# Variants of a nanobody designed against a Marinifilaceae thioredoxin

The target was a thioredoxin from Marinifilaceae, possibly a single domain of the protein.

Target sequence: MKRPAILLLLSLIIGNISAQNQTKEDSRIKMNILYGQITLDAFDMDICSPWYTPEHDSYLPDTTILKELREQNLTDISILLIIGSWCHDSHREVPRFIKILEEINFPFDQLNMNALDSGKSSPDFDAKANKVTNVPTAVIYRNSKEIGRIIESPKKTLEKDLLLIISKN

Starting nanobody, numbered sequentially rather than by an antibody scheme: EVQLVESGGGLVQPGGSLTLSCAASGSTFSRYSFAWYRQAPGKKRELVAGIHTDGGTSYMDSVKGRFTISRDNAKNSVYLQMNSLRAEDTAVYYCAASPVSPLVIQYWGQGTLVTVSS

Predicted structure:
């Protein structure tokens, strides 16, 4: 058997270990960007920290809403956060969203993130098939079923929008 | 880290049946949703069936009523029962796992070949 089961197993193991926090030069905008699956560690990288750290540190979420969020059952909630490291809306909203998740003690093994290039493409996430046309987009799931989205910017605040989604199922 | 190992593929006649199995290891099985995808030669990989963490299922239109996805949390296993098989079901079938949804896959198995031919 050709490229067979052995190669597939090796690719999955290698890809799963080494596929995170990759960068590339985006040929359309001539910038180094995040591309594909990422973890929180990506935000410490030089291409991210100048926009991430100030916004994360300065955002003051509504403490009443944070208290209500902490009272929700978060064990069945998972989140897919789609970002563009080149995108000003992502520069504003992503650090704020992460801060909210930190403040409510969200289990970060239930946070999954993917970074798109300027053409909205990713090597390991099909944005079009998942109807993600804008970044950032946070997709909220309960028991692996989508219960809501926050697209690009919140209607009220990130914490209020998130509370509404989680409290209504 | 989730590792997925498929089995049960093979050659079957049109109208026949097969059961595919997927053994999962490496993480808490009950926190994951699972799916079966397939890829026929020259075609894109496509979702066949998905199963949520609460047991809810979904199917592509062409397999509804013929295929059944199930999970056994005690055995850390996912199954695809395929009945009334047709030539167009010939493909490599992949087990897939996700912490978010059957549409957003994080882990893939190596695939098992199903050939439906007289």
């Amino acid at each position: 058997m050709k490229r067979p089961a052995i190669l597939l197993l090796l690719s999955l193991i290698i890809g799963n270990i080494s596929a995170q926090n990759q960068t590339k030069e985006d040929s359309r905008i001539k910038m180094n960007i995040l591309y594909g699956q990422i973890t929180l560690d990506a935000f410490d990288m030089d291409i991210c920290s100048p926009w991430y750290t100030p916004e994360h540190d300065s955002y003051l979420p509504d403490t009443t809403i944070l208290k209500e969020l902490r009272e929700q059952n978060l064990t069945d909630i998972s989140i897919l956060l789609i970002i563009g490291s080149w995108c000003h809306d992502s520069h504003r909203e992503v650090p704020r969203f992460i801060k909210i998740l930190e403040e409510i003690n969200f289990p970060f093994d239930q946070l999954n993130m993917n970074a798109l290039d300027s053409g909205k493409s990713s090597p390991d996430f099909d944005a079009k098939a998942n109807k993600v046309t804008n970044v950032p987009t946070a997709v909220i799931y309960r028991n692996s079923k989508e219960i809501g989205r926050i697209i690009e910017s919140p209607k009220k605040t990130l914490e209020k929008d998130l509370l509404l989604i989680i409290s209504k199922n | 880290e989730v590792q997925l190992v498929e089995s049960g593929g093979g050659l079957v006649q049109p109208g026949g049946s097969l059961t595919l199995s997927c053994a999962a290891s490496g993480s808490t099985f009950s926190r994951y949703s699972f799916a079966w995808y397939r890829q026929a030669p020259g075609k894109k990989r496509e979702l066949v069936a998905g199963i949520h963490t609460d047991g809810g299922t979904s199917y592509m239109d062409s397999v509804k009523g013929r295929f059944t996805i199930s999970r056994d949390n005690a055995k850390n296993s996912v199954y695809l029962q395929m009945n009334s098989l047709r030539a167009e079901d010939t493909a490599v079938y992949y087990c897939a796992a996700s912490p978010v949804s059957p549409l957003v896959i994080q882990y893939w198995g190596q695939g098992t070949l199903v050939t439906v031919s007289s």

Every structure and binding outcome described here was predicted by computation, and none was measured.

Mutant 1. Introducing H52→S into the binder sharply lowered its predicted affinity for the target. In the starting design, this CDR2 histidine hydrogen-bonded to target S144, including its backbone, and lay against the neighbouring K145. With serine there, the nanobody could no longer be placed reliably on the target. Serine can form hydrogen bonds too, but it probably lacked both the reach and the flat packing surface of the imidazole ring.

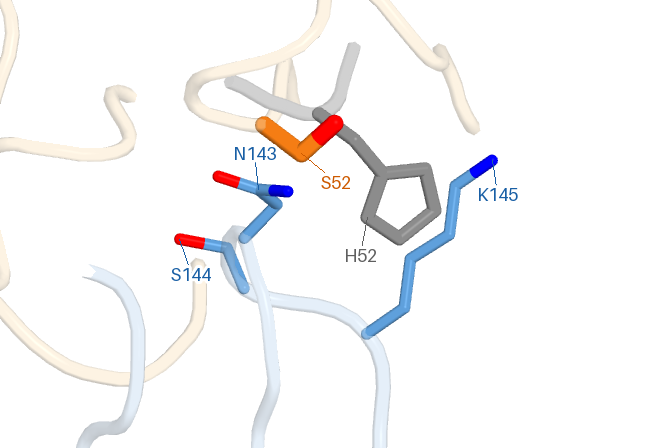
Close-up of H52→S, with the old side chain in gray, the new one in orange and target residues N143, S144 and K145 in blue. These views use one predicted model apiece and draw its polar contacts as dashes; the text counts only contacts that most of the models share.

Mutant 2. With Y107→D made, binding was expected to be comparable to that of the starting design. Neither the tyrosine nor the aspartate at this CDR3 position kept up a contact with the target. The binder did shift, and its T53 lost a hydrogen bond to the backbone of target N143, which suggested that this bond was dispensable. The replacement was not kept, and the starting design remained the current lead.

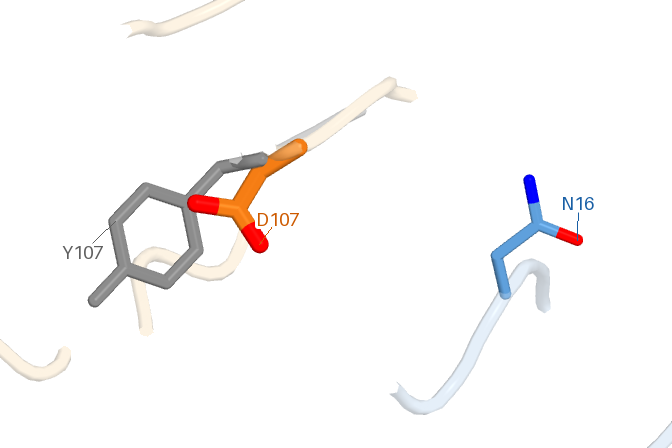
The binder's Y107→D replacement, shown with target N16.

Mutant 3. In our computational screen, R31→I was predicted to weaken binding greatly. R31, in CDR1, had formed a salt bridge with D109 in a target loop, whereas the isoleucine mutant gave no dependable model of the complex. A short, branched hydrocarbon cannot pair with a carboxylate, so the loss of arginine's long, charged side chain was the likely cause.

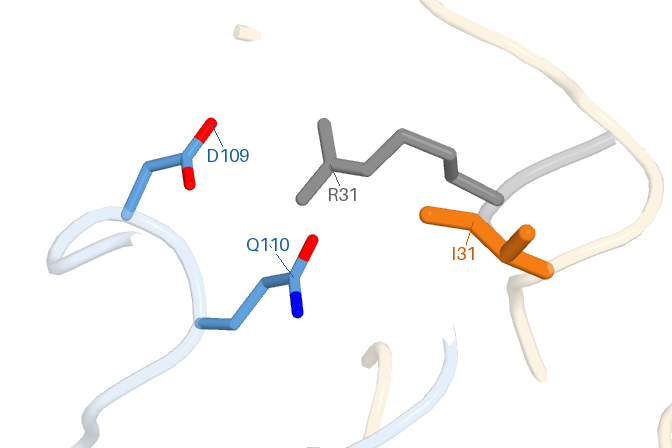
Close-up of R31→I with target residues D109 and Q110.

Mutant 4. Next to the current lead, the S33→R mutant was predicted to bind far worse. The CDR1 serine only grazed target S144, yet arginine in its place left the binding mode unresolved. A residue that makes little contact may still have little room around it, and I suspected that arginine was too large to fit beside this target loop.

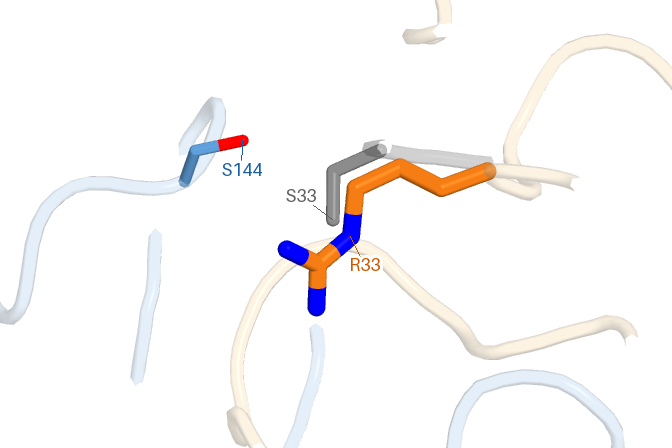
Close-up of S33→R with target S144.

Mutant 5. Introducing S33→N also cut the binder's modelled affinity severely. The serine's glancing contact with target S144 gave way to a complex with no well-defined arrangement. Asparagine is neutral and only modestly larger than serine, so positive charge could not account for both results at this position. A tight limit on size was the simpler reading.

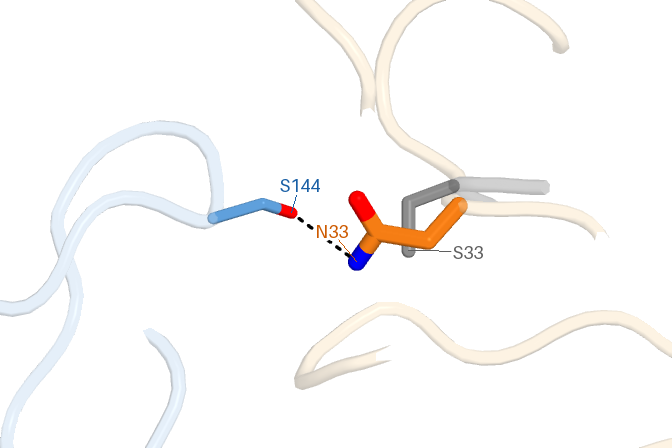
The binder's S33→N replacement beside target S144.

Mutant 6. If V104→L was made, binding was predicted to be much poorer. V104, in CDR3, sat against target L80 and F125, a hydrophobic patch formed by a strand and a loop. The leucine mutant found no convincing position on the target. Since leucine is also hydrophobic, the trouble was presumably shape: it extends further and branches one carbon later than valine.

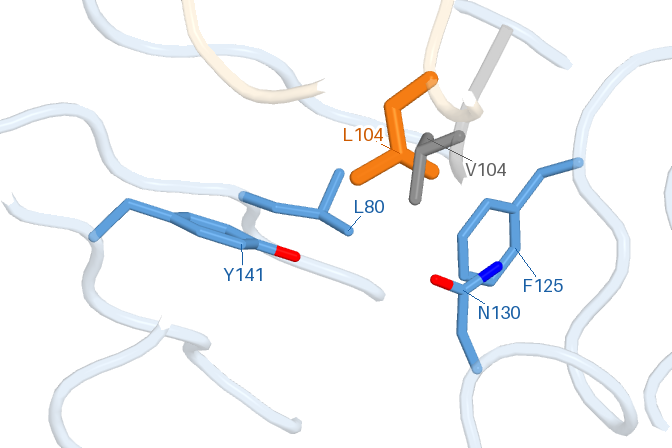
Close-up of V104→L with target residues L80, F125, N130 and Y141.

Mutant 7. In the screen, P102→Q was predicted to weaken binding substantially. This CDR3 proline merely brushed target S144, and with glutamine the placement of the binder became uncertain. So slight a contact did not explain so large a loss. Proline restricts the backbone, and it may have held the loop in a shape that presented the binder's V100, S101 and V104 to the target.

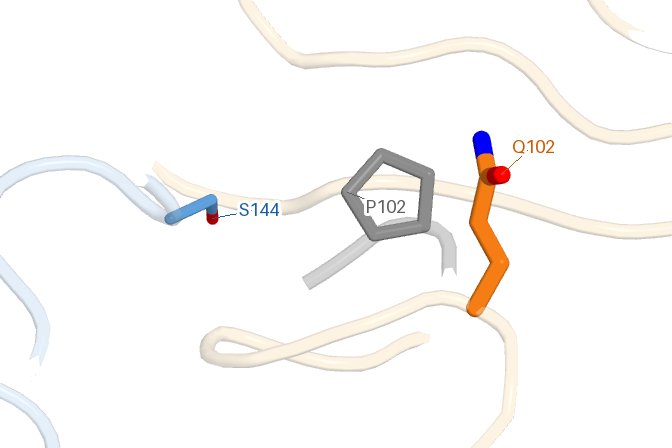
Close-up of P102→Q with target S144.

Mutant 8. Compared with the current lead, the D54→W mutant bound far worse in the predictions. D54, in CDR2, had made a salt bridge with K145 on a target strand, and no trustworthy complex emerged once it was replaced. Tryptophan removed the negative charge and put a bulky ring next to the binder's H52 and T53. Either change could have done the damage.

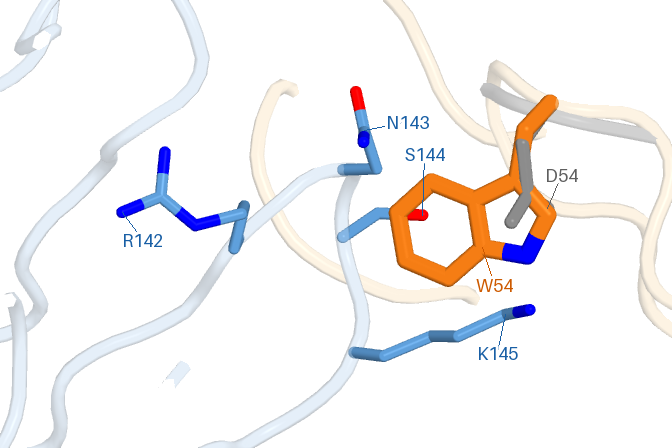
The D54→W mutant laid onto the earlier design's pose, with target residues R142, N143, S144 and K145.

Mutant 9. Introducing S101→K into CDR3 greatly lowered the predicted affinity. The serine had rested against target Y141, but the lysine mutant did not settle into a clear binding mode. A long, charged side chain was probably hard to accommodate where a small one had approached the tyrosine closely.

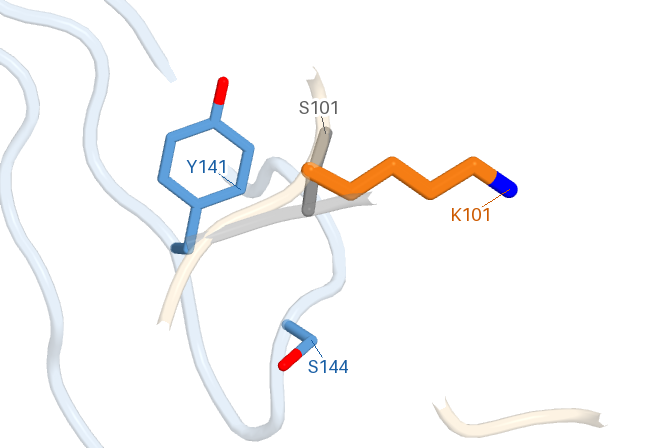
Close-up of S101→K with target residues Y141 and S144.

Mutant 10. With T53→Q in place, binding was expected to be far poorer. T53, in CDR2, hydrogen-bonded to the backbone of target N143 and used its own backbone to bond to target S144. The glutamine model was too uncertain for its contacts to be read. Mutant 2 had lost the N143 bond at no evident cost, so the likelier problem was a longer side chain disturbing the close approach of the two loops.

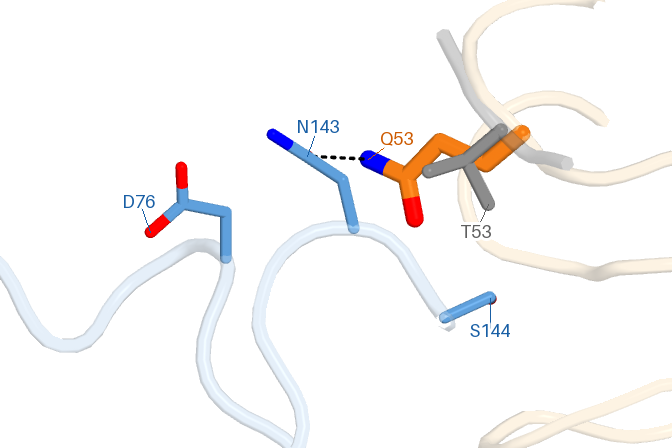
The binder's T53→Q replacement with target residues D76, N143 and S144.

Mutant 11. Our screen predicted that R31→Y would weaken binding severely. The replacement removed the partner of target D109 in the salt bridge, and the binder had no reliable orientation afterwards. Tyrosine is large and can donate a hydrogen bond, yet it failed as isoleucine had. Together the two mutants pointed to a need for arginine's charge or its flexible, polar reach.

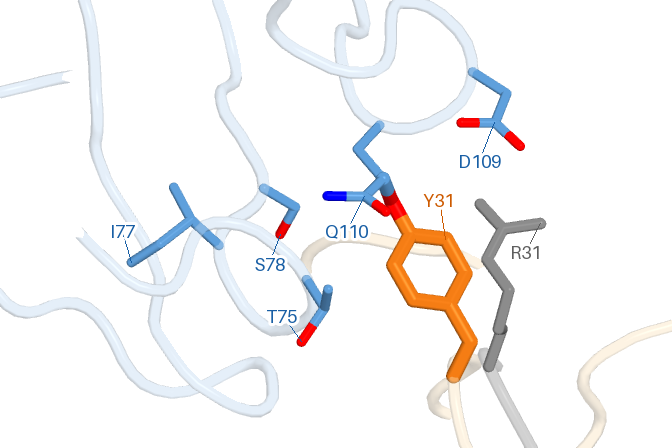
Close-up of R31→Y with target residues T75, I77, S78, D109 and Q110.

Mutant 12. Set beside the current lead, the T53→Y mutant was modelled as a much weaker binder. Where threonine had hydrogen-bonded to target N143 and S144, tyrosine yielded no credible interface. Both a flexible amide and a rigid ring had now failed here, consistent with a site that needed a compact residue. The starting design was still the current lead.

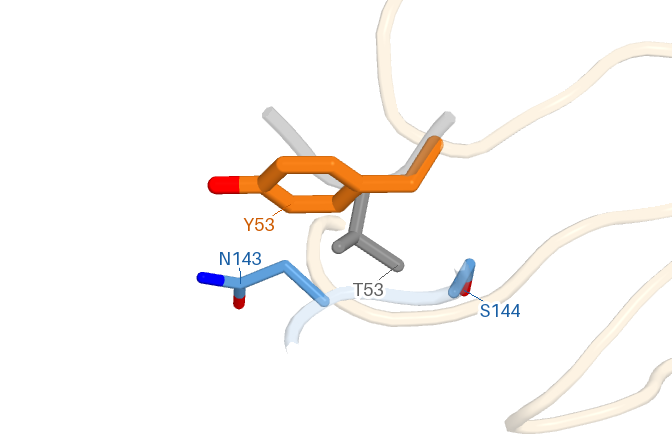
Close-up of T53→Y with target residues N143 and S144.

Mutant 13. Introducing G56→D into the binder raised its predicted affinity. The CDR2 glycine had made no lasting contact, whereas the aspartate lay against target K145 and formed a salt bridge with it. That lysine already paired with the binder's D54, and a further carboxylate plausibly complemented its charge more fully. The binder also shifted on the target, which may have contributed. This mutant became the current lead.

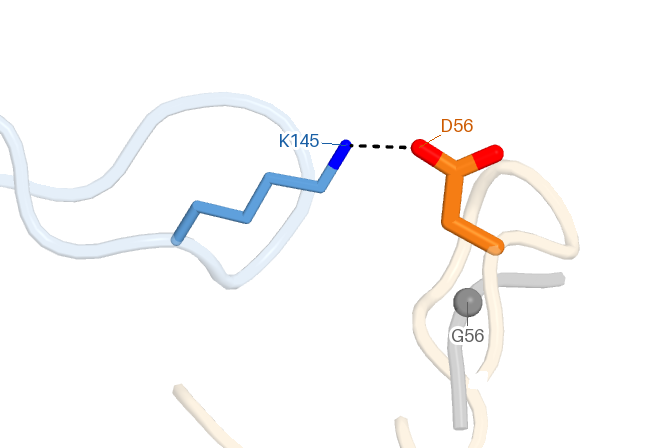
The binder's G56→D replacement with target K145.

Mutant 14. If S33→A was added to that lead, binding was expected to be better. Alanine, like serine, only skimmed target S144, so the contacts did not explain the gain. The result did fit the size limit suggested by arginine and asparagine. Removing the hydroxyl may have eased crowding, or avoided the cost of partly burying a polar group. The current lead now carried G56→D + S33→A.

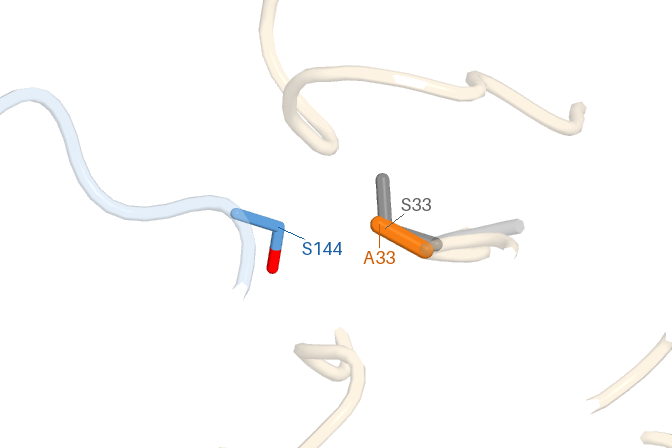
Close-up of S33→A with target S144.

Mutant 15. In the computational screen, S101→F was predicted to weaken binding greatly. Serine still lay against target Y141 in the current lead, and a phenyl ring could in principle have stacked on that tyrosine. Instead, the complex could not be modelled with any assurance. Lysine and phenylalanine differ in chemistry but both far exceed serine in size, so lack of space was the most economical explanation.

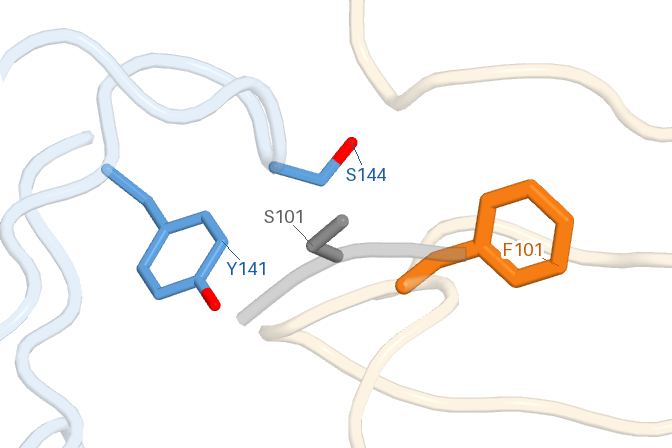
The binder's S101→F replacement with target residues Y141 and S144.

Mutant 16. Next to the current lead, the L103→I mutant was predicted to bind about equally well. Both side chains at this CDR3 position made only marginal contact with N130 in a target helix. Moving the branch point apparently mattered little at the edge of the interface, in contrast to the sensitivity of the binder's adjacent V104. Leucine was retained.

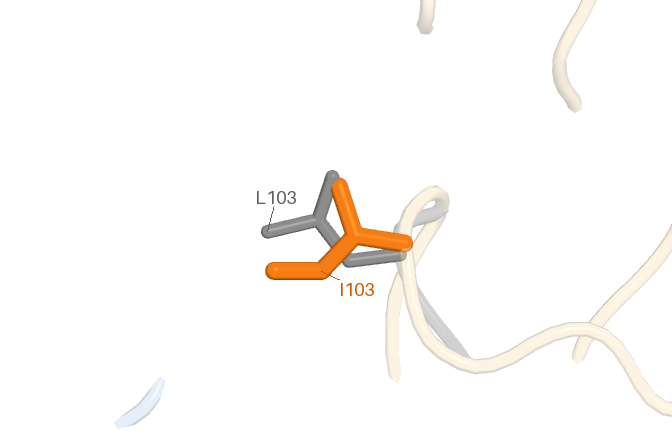
Close-up of L103→I, with no target residue near enough to be drawn.

Mutant 17. Introducing P99→I into CDR3 raised the computed affinity. In the current lead, proline made a backbone hydrogen bond to target S78 and leaned on target N112. Isoleucine preserved that bond and packed against target Q110 instead. Elsewhere, the binder's R31 gained a hydrogen bond to the backbone of target T75, and its V100 gained packing against target I79 and L80. Releasing the proline's constraint may have let CDR3 settle more closely along that strand. The replacement was carried forward with G56→D + S33→A.

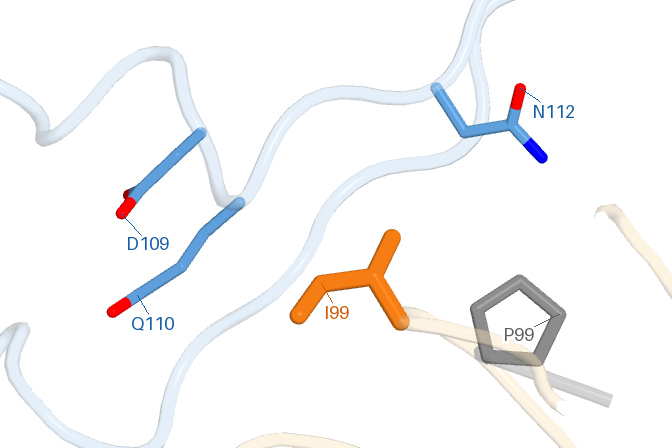
Close-up of P99→I with target residues D109, Q110 and N112.

Mutant 18. With I99→Y made, binding was expected to be far poorer. Tyrosine kept the backbone bond to target S78 and the contact with Q110, and it both packed against and hydrogen-bonded to N112. The binder's R31 regained its salt bridge with target D109, and the backbone of its L103 bonded to target N130. However, R31 lost its bond to target T75, and the binder's V100 came away from target S78 and I79. I inferred that the large ring had pried CDR3 from that strand, at a cost the new contacts did not repay. Isoleucine stayed.

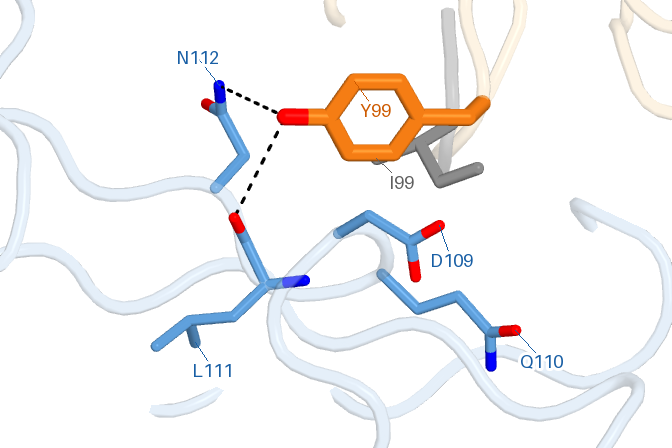
Close-up of I99→Y with target residues D109, Q110, L111 and N112.

The best design overall was mutant 17, carrying S33→A + G56→D + P99→I. It was predicted to bind far better than the starting nanobody, and its interface was modelled with confidence.

Final sequence: EVQLVESGGGLVQPGGSLTLSCAASGSTFSRYAFAWYRQAPGKKRELVAGIHTDGDTSYMDSVKGRFTISRDNAKNSVYLQMNSLRAEDTAVYYCAASIVSPLVIQYWGQGTLVTVSS

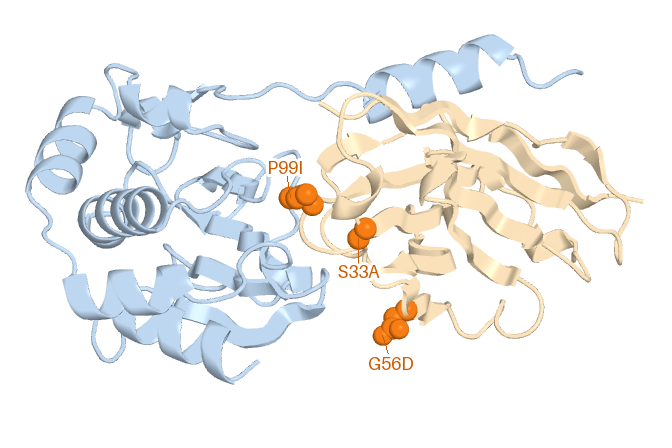
The whole final complex, with the target in pale blue, the binder in pale orange and the side chains that differ from the start as orange spheres.

The predictions favored a binder that met target N143, S144 and K145 with a polar, acidic CDR2. Binder H52 supplied hydrogen bonds to S144 and packing against K145, a compact T53 bonded to S144 through its backbone, and D54 and D56 both paired with the lysine. In CDR1, alanine was preferred at position 33 and arginine at position 31. In the best design that arginine hydrogen-bonded to target T75 and Q110 rather than pairing with D109, so its value may have lain in polar reach as much as in charge.

In CDR3, the predictions favored closely fitting side chains of modest size. These were I99 against target Q110, with its backbone bonded to S78; V100 across target S78, I79, L80 and Y141; a small S101 against target Y141; and V104 on target L80 and F125. Proline was preferred at binder position 102, perhaps for loop shape. Binder Q106 also lay against target N112, although, like V100, it was never varied. Positions 103 and 107 each tolerated the one replacement tried.

The models argued against giving up the binder's R31, H52, D54 or P102, against larger side chains at positions 33, 53, 101 and 104, and against tyrosine at 99. Every aromatic ring introduced was predicted to weaken binding greatly, even when it made new contacts, so the preference at this site was for close fit and complementary charge over added bulk.